Editing a nanobody against serine/threonine-protein phosphatase 4 regulatory subunit 3

The target, serine/threonine-protein phosphatase 4 regulatory subunit 3: MSDTRRRVKVYTLNEDRQWDDRGTGHVSSTFVERLKGISLLVRAESDGSLLLESKISPNTAYQKQQDTLIVWSEADNYDLALSFQEKAGCDEIWEKICQVNWSRVGIFCFCCFVSLCWSTGLSPLRI

The starting nanobody binder, numbered sequentially along its chain: DVQLQASGGGSVQAGGSLRLSCVASQNINSFLSLGWYRQVPGSQRERVALILFGRITYAGSVEGRFTISRDNAKNSIYLQMNNLKPEDSAVYYCRAEDFDSYWGQGTQVTVSS

Predicted structure:
Amino acid sequence: MSDTRRRVKVYTLNEDRQWDDRGTGHVSSTFVERLKGISLLVRAESDGSLLLESKISPNTAYQKQQDTLIVWSEADNYDLALSFQEKAGCDEIWEKICQVNWSRVGIFCFCCFVSLCWSTGLSPLRI
Amino acid sequence: DVQLQASGGGSVQAGGSLRLSCVASQNINSFLSLGWYRQVPGSQRERVALILFGRITYAGSVEGRFTISRDNAKNSIYLQMNNLKPEDSAVYYCRAEDFDSYWGQGTQVTVSS
């Protein structure tokens, strides 16, 4: 059985506001010492090169779209998308993002809360 | 197994129009991207028009002259090419992609002065 659950395409938004396909690879989540945190890594199928190394951050608004897309922005308008071959894989990574950010921001998962508001248009909870 | 059948090419004079069609063997809503590419012998295929994430983009050289569209009921995508120029002469390929790429067989467009 192939590892299609981890199979993703990595897209970046270029200066012309067009999504560029950076390649197909396999996503994992692991602690990266240099980044001091649990990070998303994508290794290219073609040559094993690192297509993505991105620390999961509570300051990042992650969005899950269409059951198989996770979209977010890194600093300086650097937009990224992971397109998953399988919904189950997308759900697993989404849950990991929420778990990591949950432990950083207390009882409520801030990542999930922000993404829910973004998806549904609901305002954040008042304090 | 996805099959794409391209058609609509031909010879036209500069300033003319052609409409390319591409019929897919399965529901085109299942693909991540749909597009048209072209290739002149001895060159790499270049992206002409793309539908991705609900957005349509064009190569700069064809913007304003070419229009990509889709008809989900017919499992088809189209490229309307207006105000054709000799430099638009090429073999045009439709492409559909989920995690694998599927290409049409190509259709020749020839634009004469």

Every structure here is computed, and every effect on binding is a prediction from the modelled interface, not a measurement.

1. What happens when the binder's CDR3 trades an acid for a large aromatic ring, E97->W? The result is a predicted loss. E97 rests against the target's K9 and forms a salt bridge with it, despite the like charge of the target's D21 nearby. With tryptophan, the binder cannot be placed reliably, which suggests that the charge pair matters or that the ring is too bulky. The starting design remains the baseline.

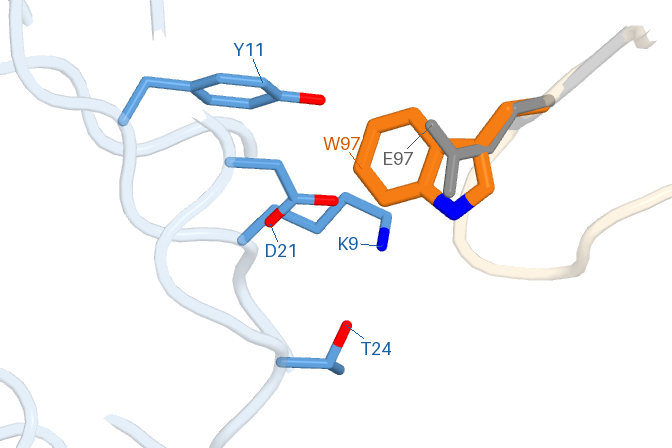
E97->W laid onto the earlier pose, with the old side chain gray, the new one orange, and target residues K9, Y11, D21 and T24 blue. Here and below, any dashes link polar atoms that lie close in one sampled model; the text follows the consensus of the predictions, so the two can differ.

2. How does the binder fare with F53->L and T57->N in CDR2? Together they bring a predicted gain. F53 lies against the target's Y11, W19, L69 and A81, and leucine keeps all but A81. N57 meets the target's Q18, as threonine does. Elsewhere, binder L32 now reaches target S83, and binder R55 reaches target L13 and W19. A smaller hydrophobic residue may let its neighbours settle closer, though neither edit can be credited alone. Both enter the baseline.

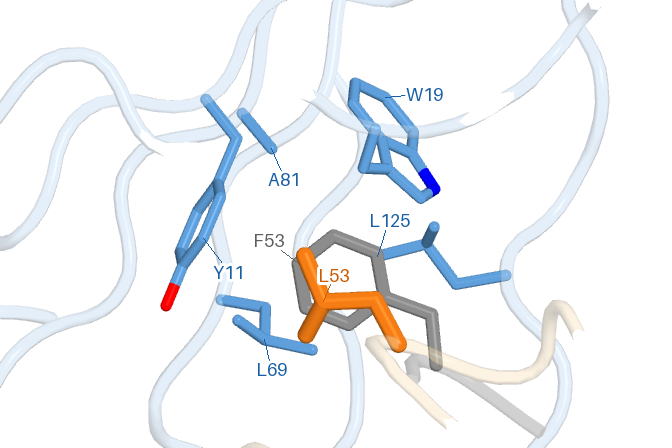
F53->L among target residues Y11, W19, L69, A81 and L125.

3. What if phenylalanine returns, L53->F, alongside N57->E? This pair gives a predicted loss. In the baseline, L53 sits on the target's Y11, W19 and L69, and N57 on its Q18, but the variant has no dependable placement to compare. The larger ring, the new negative charge or both could be responsible. The baseline keeps L53 and N57.

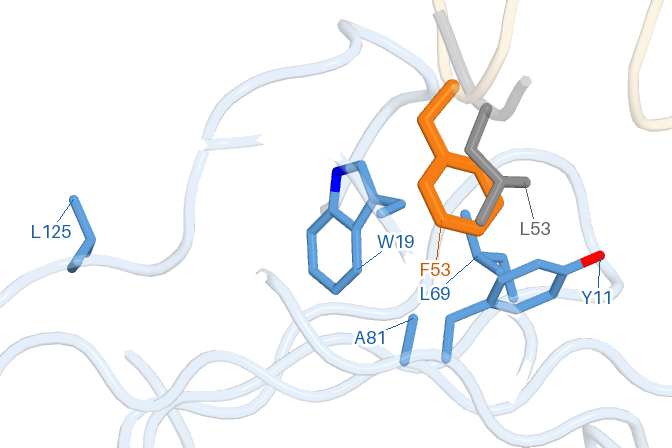
L53->F with target residues Y11, W19, L69, A81 and L125.

4. Where do L52->F in CDR2 and D98->G in CDR3 take the binder? They lead to a large predicted loss. L52 presses against the target's Y11 and W19, while D98 only grazes its K9, and after the edits no convincing complex emerges. Phenylalanine may fit poorly against those rings, and glycine may loosen CDR3, but this round cannot separate the effects. Neither edit is kept.

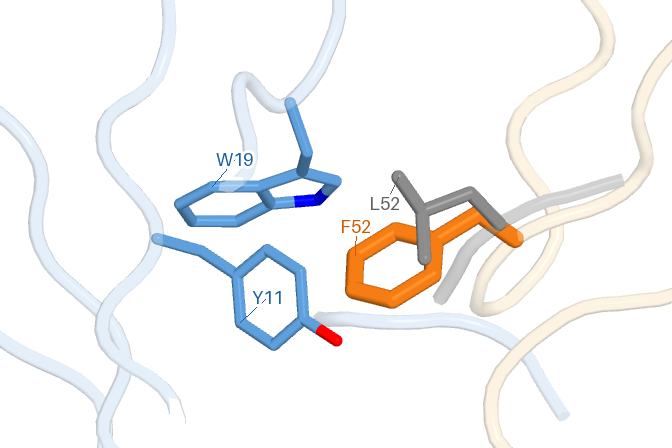
L52->F laid onto the earlier pose, beside target residues Y11 and W19.

5. Does a smaller, more polar residue in CDR2, I56->T, make a difference? Predicted binding is essentially unchanged. Isoleucine and threonine each just brush the target's Q18, so this side chain seems to contribute little to the interface. The baseline retains I56.

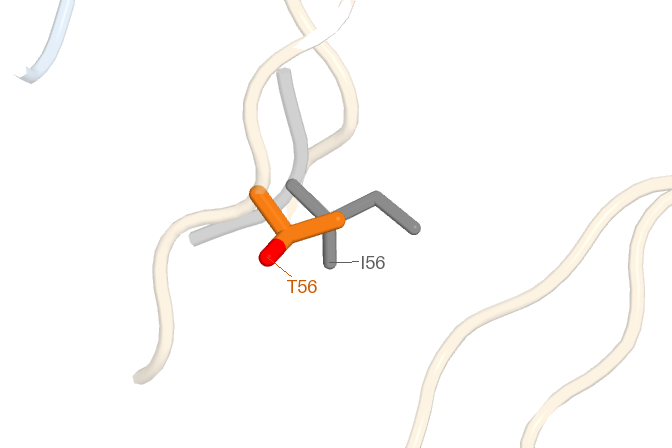
I56->T on the binder, with no target residue near enough to be drawn.

6. What comes of shortening a binder side chain by one carbon, L53->V? A large predicted loss follows, and this time a single edit is responsible. Leucine reaches the hydrophobic patch formed by the target's Y11, W19 and L69, whereas valine leaves the binder's position uncertain. Valine branches right beside the backbone and probably cannot extend as far into the patch. Being hydrophobic appears insufficient here, and L53 stays.

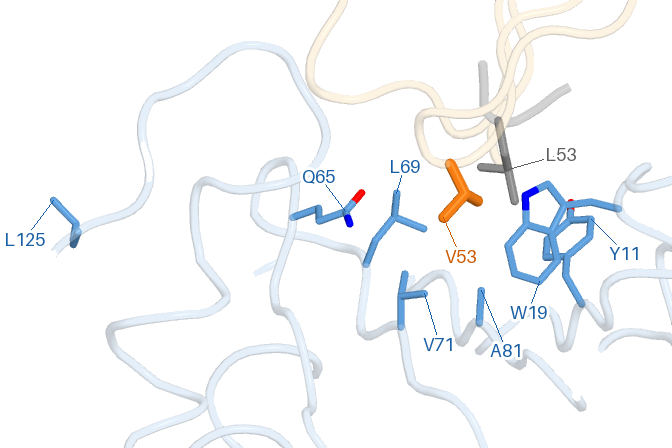
L53->V amid target residues including Y11, W19, L69 and A81.

7. How does CDR3 respond to E97->D with F99->N? The answer is a predicted loss, with the binder in a different pose. In the baseline, E97 pairs with the target's K9, and F99 nestles among its R7, V8, K9, T24, S83, F84 and Q85. Afterwards, D97 hydrogen-bonds to the target's Q66, and N99 merely skims its Q63, Q65 and L125. Shortening the acid and removing the ring plausibly costs the loop its anchorage. Both edits are dropped.

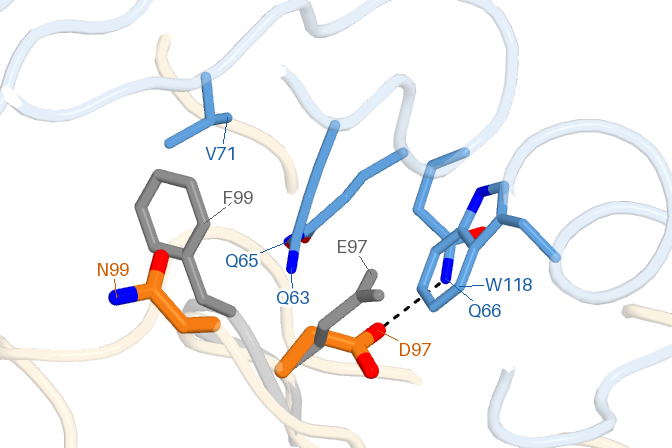
F99->N and E97->D, with the old binder laid onto the new pose, near target residues Q63, Q65, Q66, V71 and W118.

8. What about R55->L in CDR2 combined with F99->T in CDR3? The predicted loss is large, and the variant has no trustworthy pose. R55 lies along the target's L13 and W19 and hydrogen-bonds to the backbone of its R17, though close to that residue's positive charge. Threonine is unlikely to fill the broad site that F99 occupies, but with both edits present, the cost cannot be assigned to either. The baseline stands.

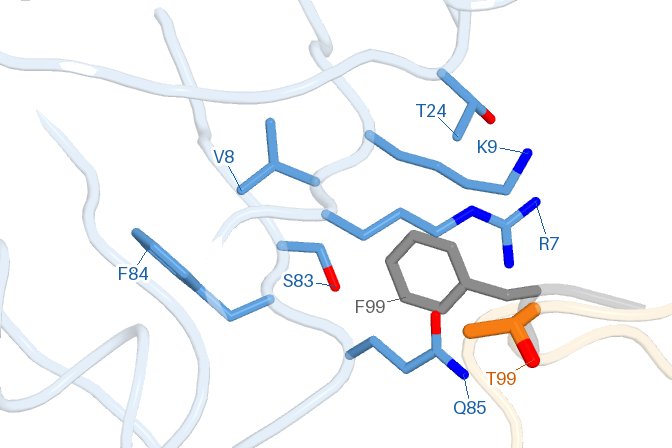
F99->T laid onto the earlier pose, among target residues R7, V8, K9, T24, S83, F84 and Q85.

9. Suppose the binder takes G54->W and E97->Q: what follows? It suffers a large predicted loss. G54 makes a backbone-to-backbone hydrogen bond with the target's R126, and E97 supplies the salt bridge to its K9. Where the edited binder sits is unclear. Tryptophan could crowd or distort CDR2, while glutamine keeps glutamate's length but lacks the charge for a salt bridge. Either could explain the result, and neither is carried forward.

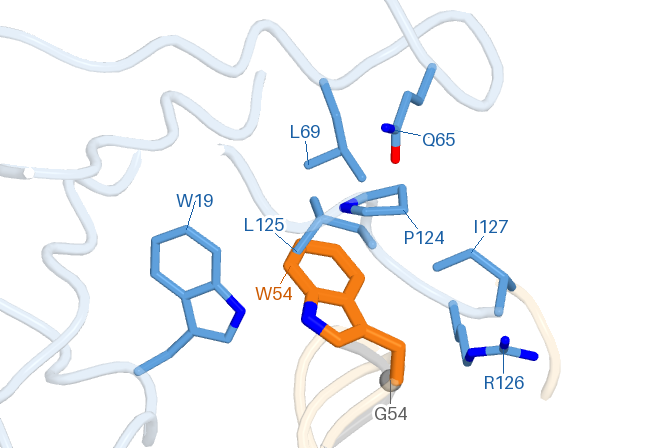
G54->W laid onto the earlier pose, near target residues including W19, L125, R126 and I127.

10. What do hydrophobic swaps in the binder, L52->F and F99->I, produce? They produce a large predicted loss. L52's fit against the target's Y11 and W19, and F99's against the stretches from R7 to K9 and S83 to Q85, give way to an unreliable model. Since both replacements are nonpolar, shape is the likely problem at one site or both. The baseline is unchanged.

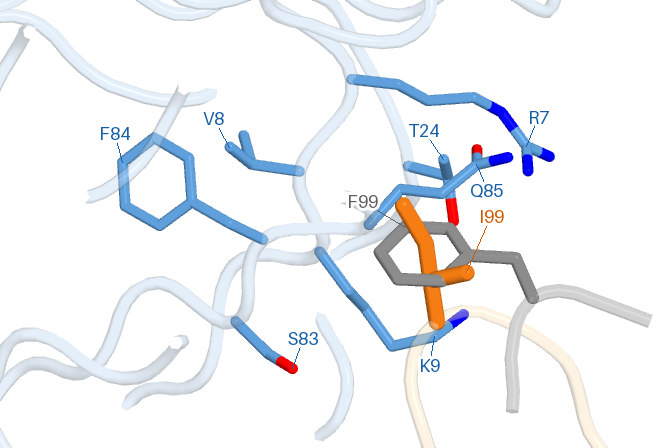
F99->I with target residues R7, V8, K9, T24, S83, F84 and Q85.

11. Does lengthening an amide side chain in CDR2, N57->Q, change anything? The prediction stays about level. Glutamine leans on the target's Q18 just as asparagine does, so this position appears to have room for either length. N57 remains in the baseline.

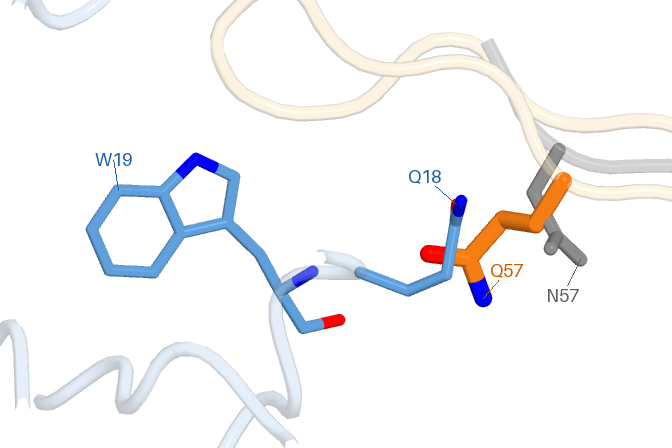
N57->Q beside target residues Q18 and W19.

12. How do L52->M and R55->L work together in CDR2? They yield a predicted gain, and the pose shifts. M52 keeps the contacts with the target's Y11 and W19. L55 rests on the target's L13 and R17, giving up arginine's W19 contact and its hydrogen bond to the R17 backbone, but also removing a positive charge beside R17. Binder N57 now bonds to that backbone, binder N29 gains a backbone hydrogen bond to target Q66, and binder L32 moves from target S83 to L69. Binder L53 loses target Y11, and binder E97 moves away from target D21. Reduced repulsion and methionine's flexibility may both help. The pair joins the baseline.

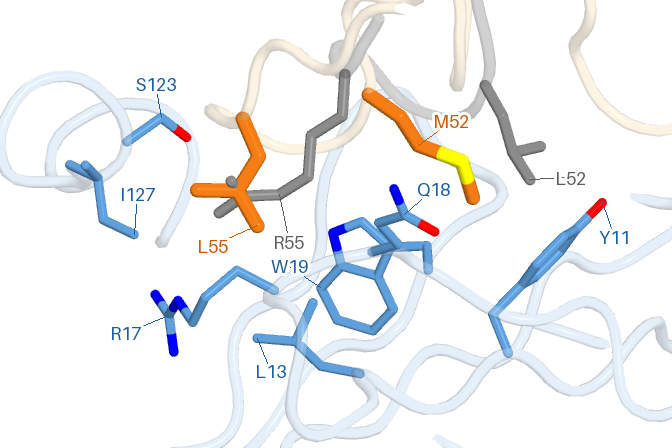
R55->L and L52->M with target residues including Y11, L13, R17, Q18 and W19.

13. What is the effect of N29->D in CDR1 with G54->A in CDR2? It is a predicted loss, which the contacts do not explain. D29 preserves the backbone hydrogen bond to the target's Q66, and in this pose neither glycine nor alanine at 54 touches the target consistently. The binder keeps N29 and G54.

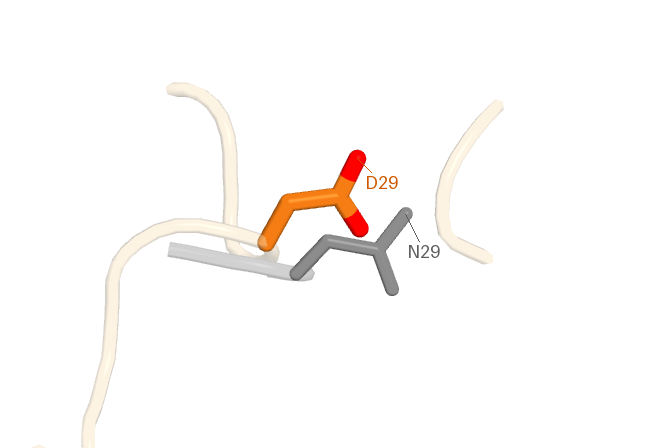
N29->D on the binder, with no target residue close enough to appear.

14. How does the target receive the binder edits S30->Y and L53->R? A large predicted loss results, with no credible placement for the variant. S30 has only glancing contact with the target's Q66, while L53 sits against its W19. Putting a charged arginine on that hydrophobic surface is a plausible cause, although the bulk of tyrosine may contribute. Both edits are set aside.

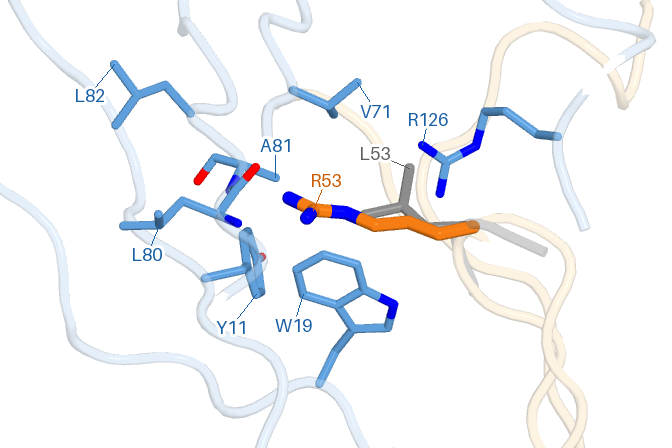
L53->R laid onto the earlier pose, near target residues including Y11, W19, A81 and R126.

15. And if the binder instead carries S30->K and M52->F? That combination registers a predicted loss. K30 skims the target's Q66 as serine does, and F52 meets its Y11 and W19 as methionine does, so the contacts offer no clear reason. Phenylalanine at 52 also features in the losses of rounds 4 and 10, which makes it suspect, though it always has a companion edit. The baseline holds.

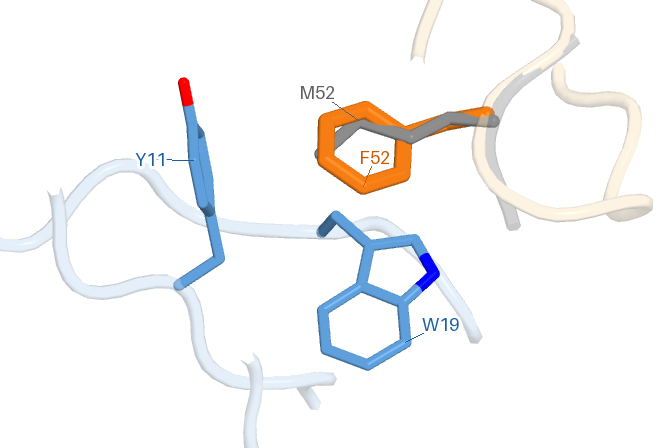
M52->F against target residues Y11 and W19.

16. What does restoring the binder's arginine alone, L55->R, reveal? It shows a predicted loss. Both side chains lie against the target's L13 and R17, but arginine brings its positive charge back beside R17. This isolates one edit from round 12: with M52 present, leucine is favored at 55, probably because it supplies contact without repulsion. L55 stays.

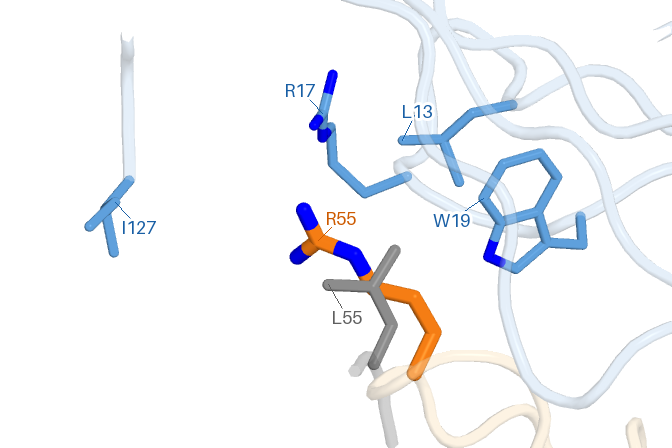
L55->R with target residues L13, R17, W19 and I127.

17. What happens when a hydrophobic residue in CDR1 becomes an acid, L32->D? The edit earns a predicted gain. L32 rests on the target's Y11 and L69. Aspartate still touches Y11, hydrogen-bonds to the target's Y11 and S83, and forms a salt bridge with its R126. Those hydroxyl groups and that positive charge seem to offer partners that leucine cannot use. Binder L53 also regains target Y11 and adds a backbone hydrogen bond to W19, while binder G54 bonds backbone to backbone with target L125. In exchange, binder N29 loses its bond to target Q66, and binder L55 and N57 let go of target R17. D32 enters the baseline.

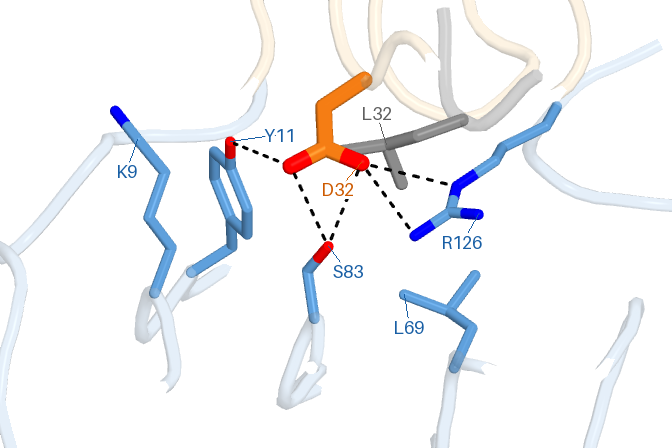
L32->D among target residues K9, Y11, L69, S83 and R126.

18. Where do L53->I and N57->L in CDR2 leave the binder? They leave it with a predicted loss. I53 keeps leucine's contacts and adds the target's A81, L57 still meets its Q18, and binder N29 recovers its bond to target Q66. However, the binder loses D32's salt bridge to target R126, G54's backbone bond to target L125, and framework R70's contact with target I127. The cost may therefore lie in a looser hold on this end of the target chain. Neither edit is kept.

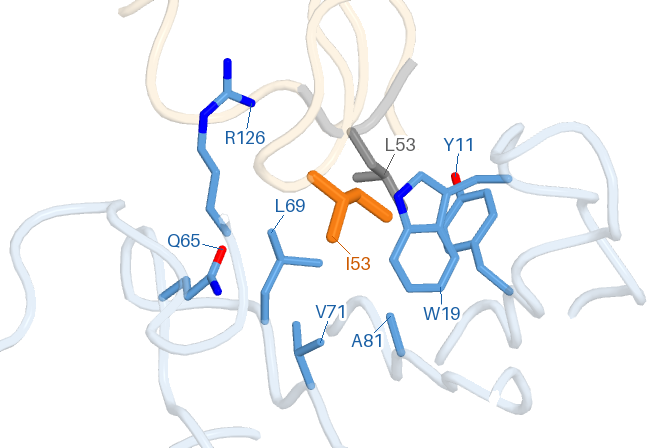
L53->I with target residues including Y11, W19, L69, A81 and R126.

The best design overall is the baseline from round 17. It carries L32->D, L52->M, F53->L, R55->L and T57->N, and shows a large predicted gain over the start, with a confidently modelled interface.

Its sequence: DVQLQASGGGSVQAGGSLRLSCVASQNINSFDSLGWYRQVPGSQRERVALIMLGLINYAGSVEGRFTISRDNAKNSIYLQMNNLKPEDSAVYYCRAEDFDSYWGQGTQVTVSS

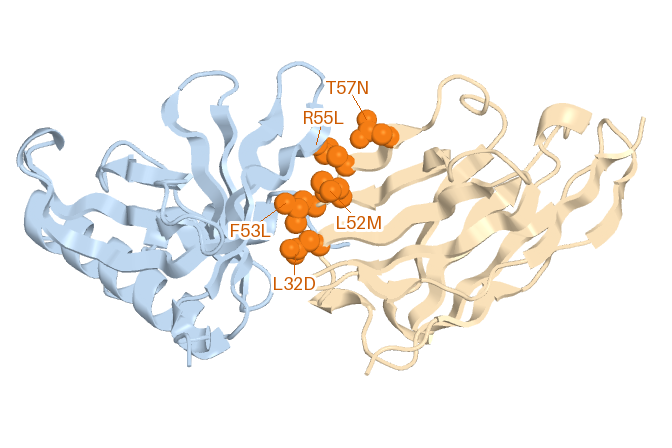
The whole final complex, with the target pale blue, the binder pale orange, and side chains that differ from the start as orange spheres.

What, then, does this target want from a binder? The predictions favor nonaromatic, hydrophobic CDR2 side chains over the target's Y11, W19 and L69: methionine at 52, though it is never separately compared with leucine, and leucines at 53 and 55. Beside that patch they favor acids with specific partners, namely D32 for the target's Y11, S83 and R126, and E97 for its K9. They also favor keeping F99's ring between the target's R7 to K9 stretch and its F84 and Q85, and keeping glycine at 54, although the evidence for both comes from paired edits. Binder position 56 tolerates threonine, and 57 accepts either amide.

The clearest things to avoid in the binder are valine at 53, arginine at 55 beside the target's R17, and tryptophan at 97, since each brings a predicted loss by itself. Paired edits also argue against phenylalanine at 52, the other tested replacements for L53, a shorter or neutral residue at 97, and smaller side chains at 99. Overall, the predictions favor hydrophobic side chains of closely matched shape, with charges placed where the target offers an opposite one.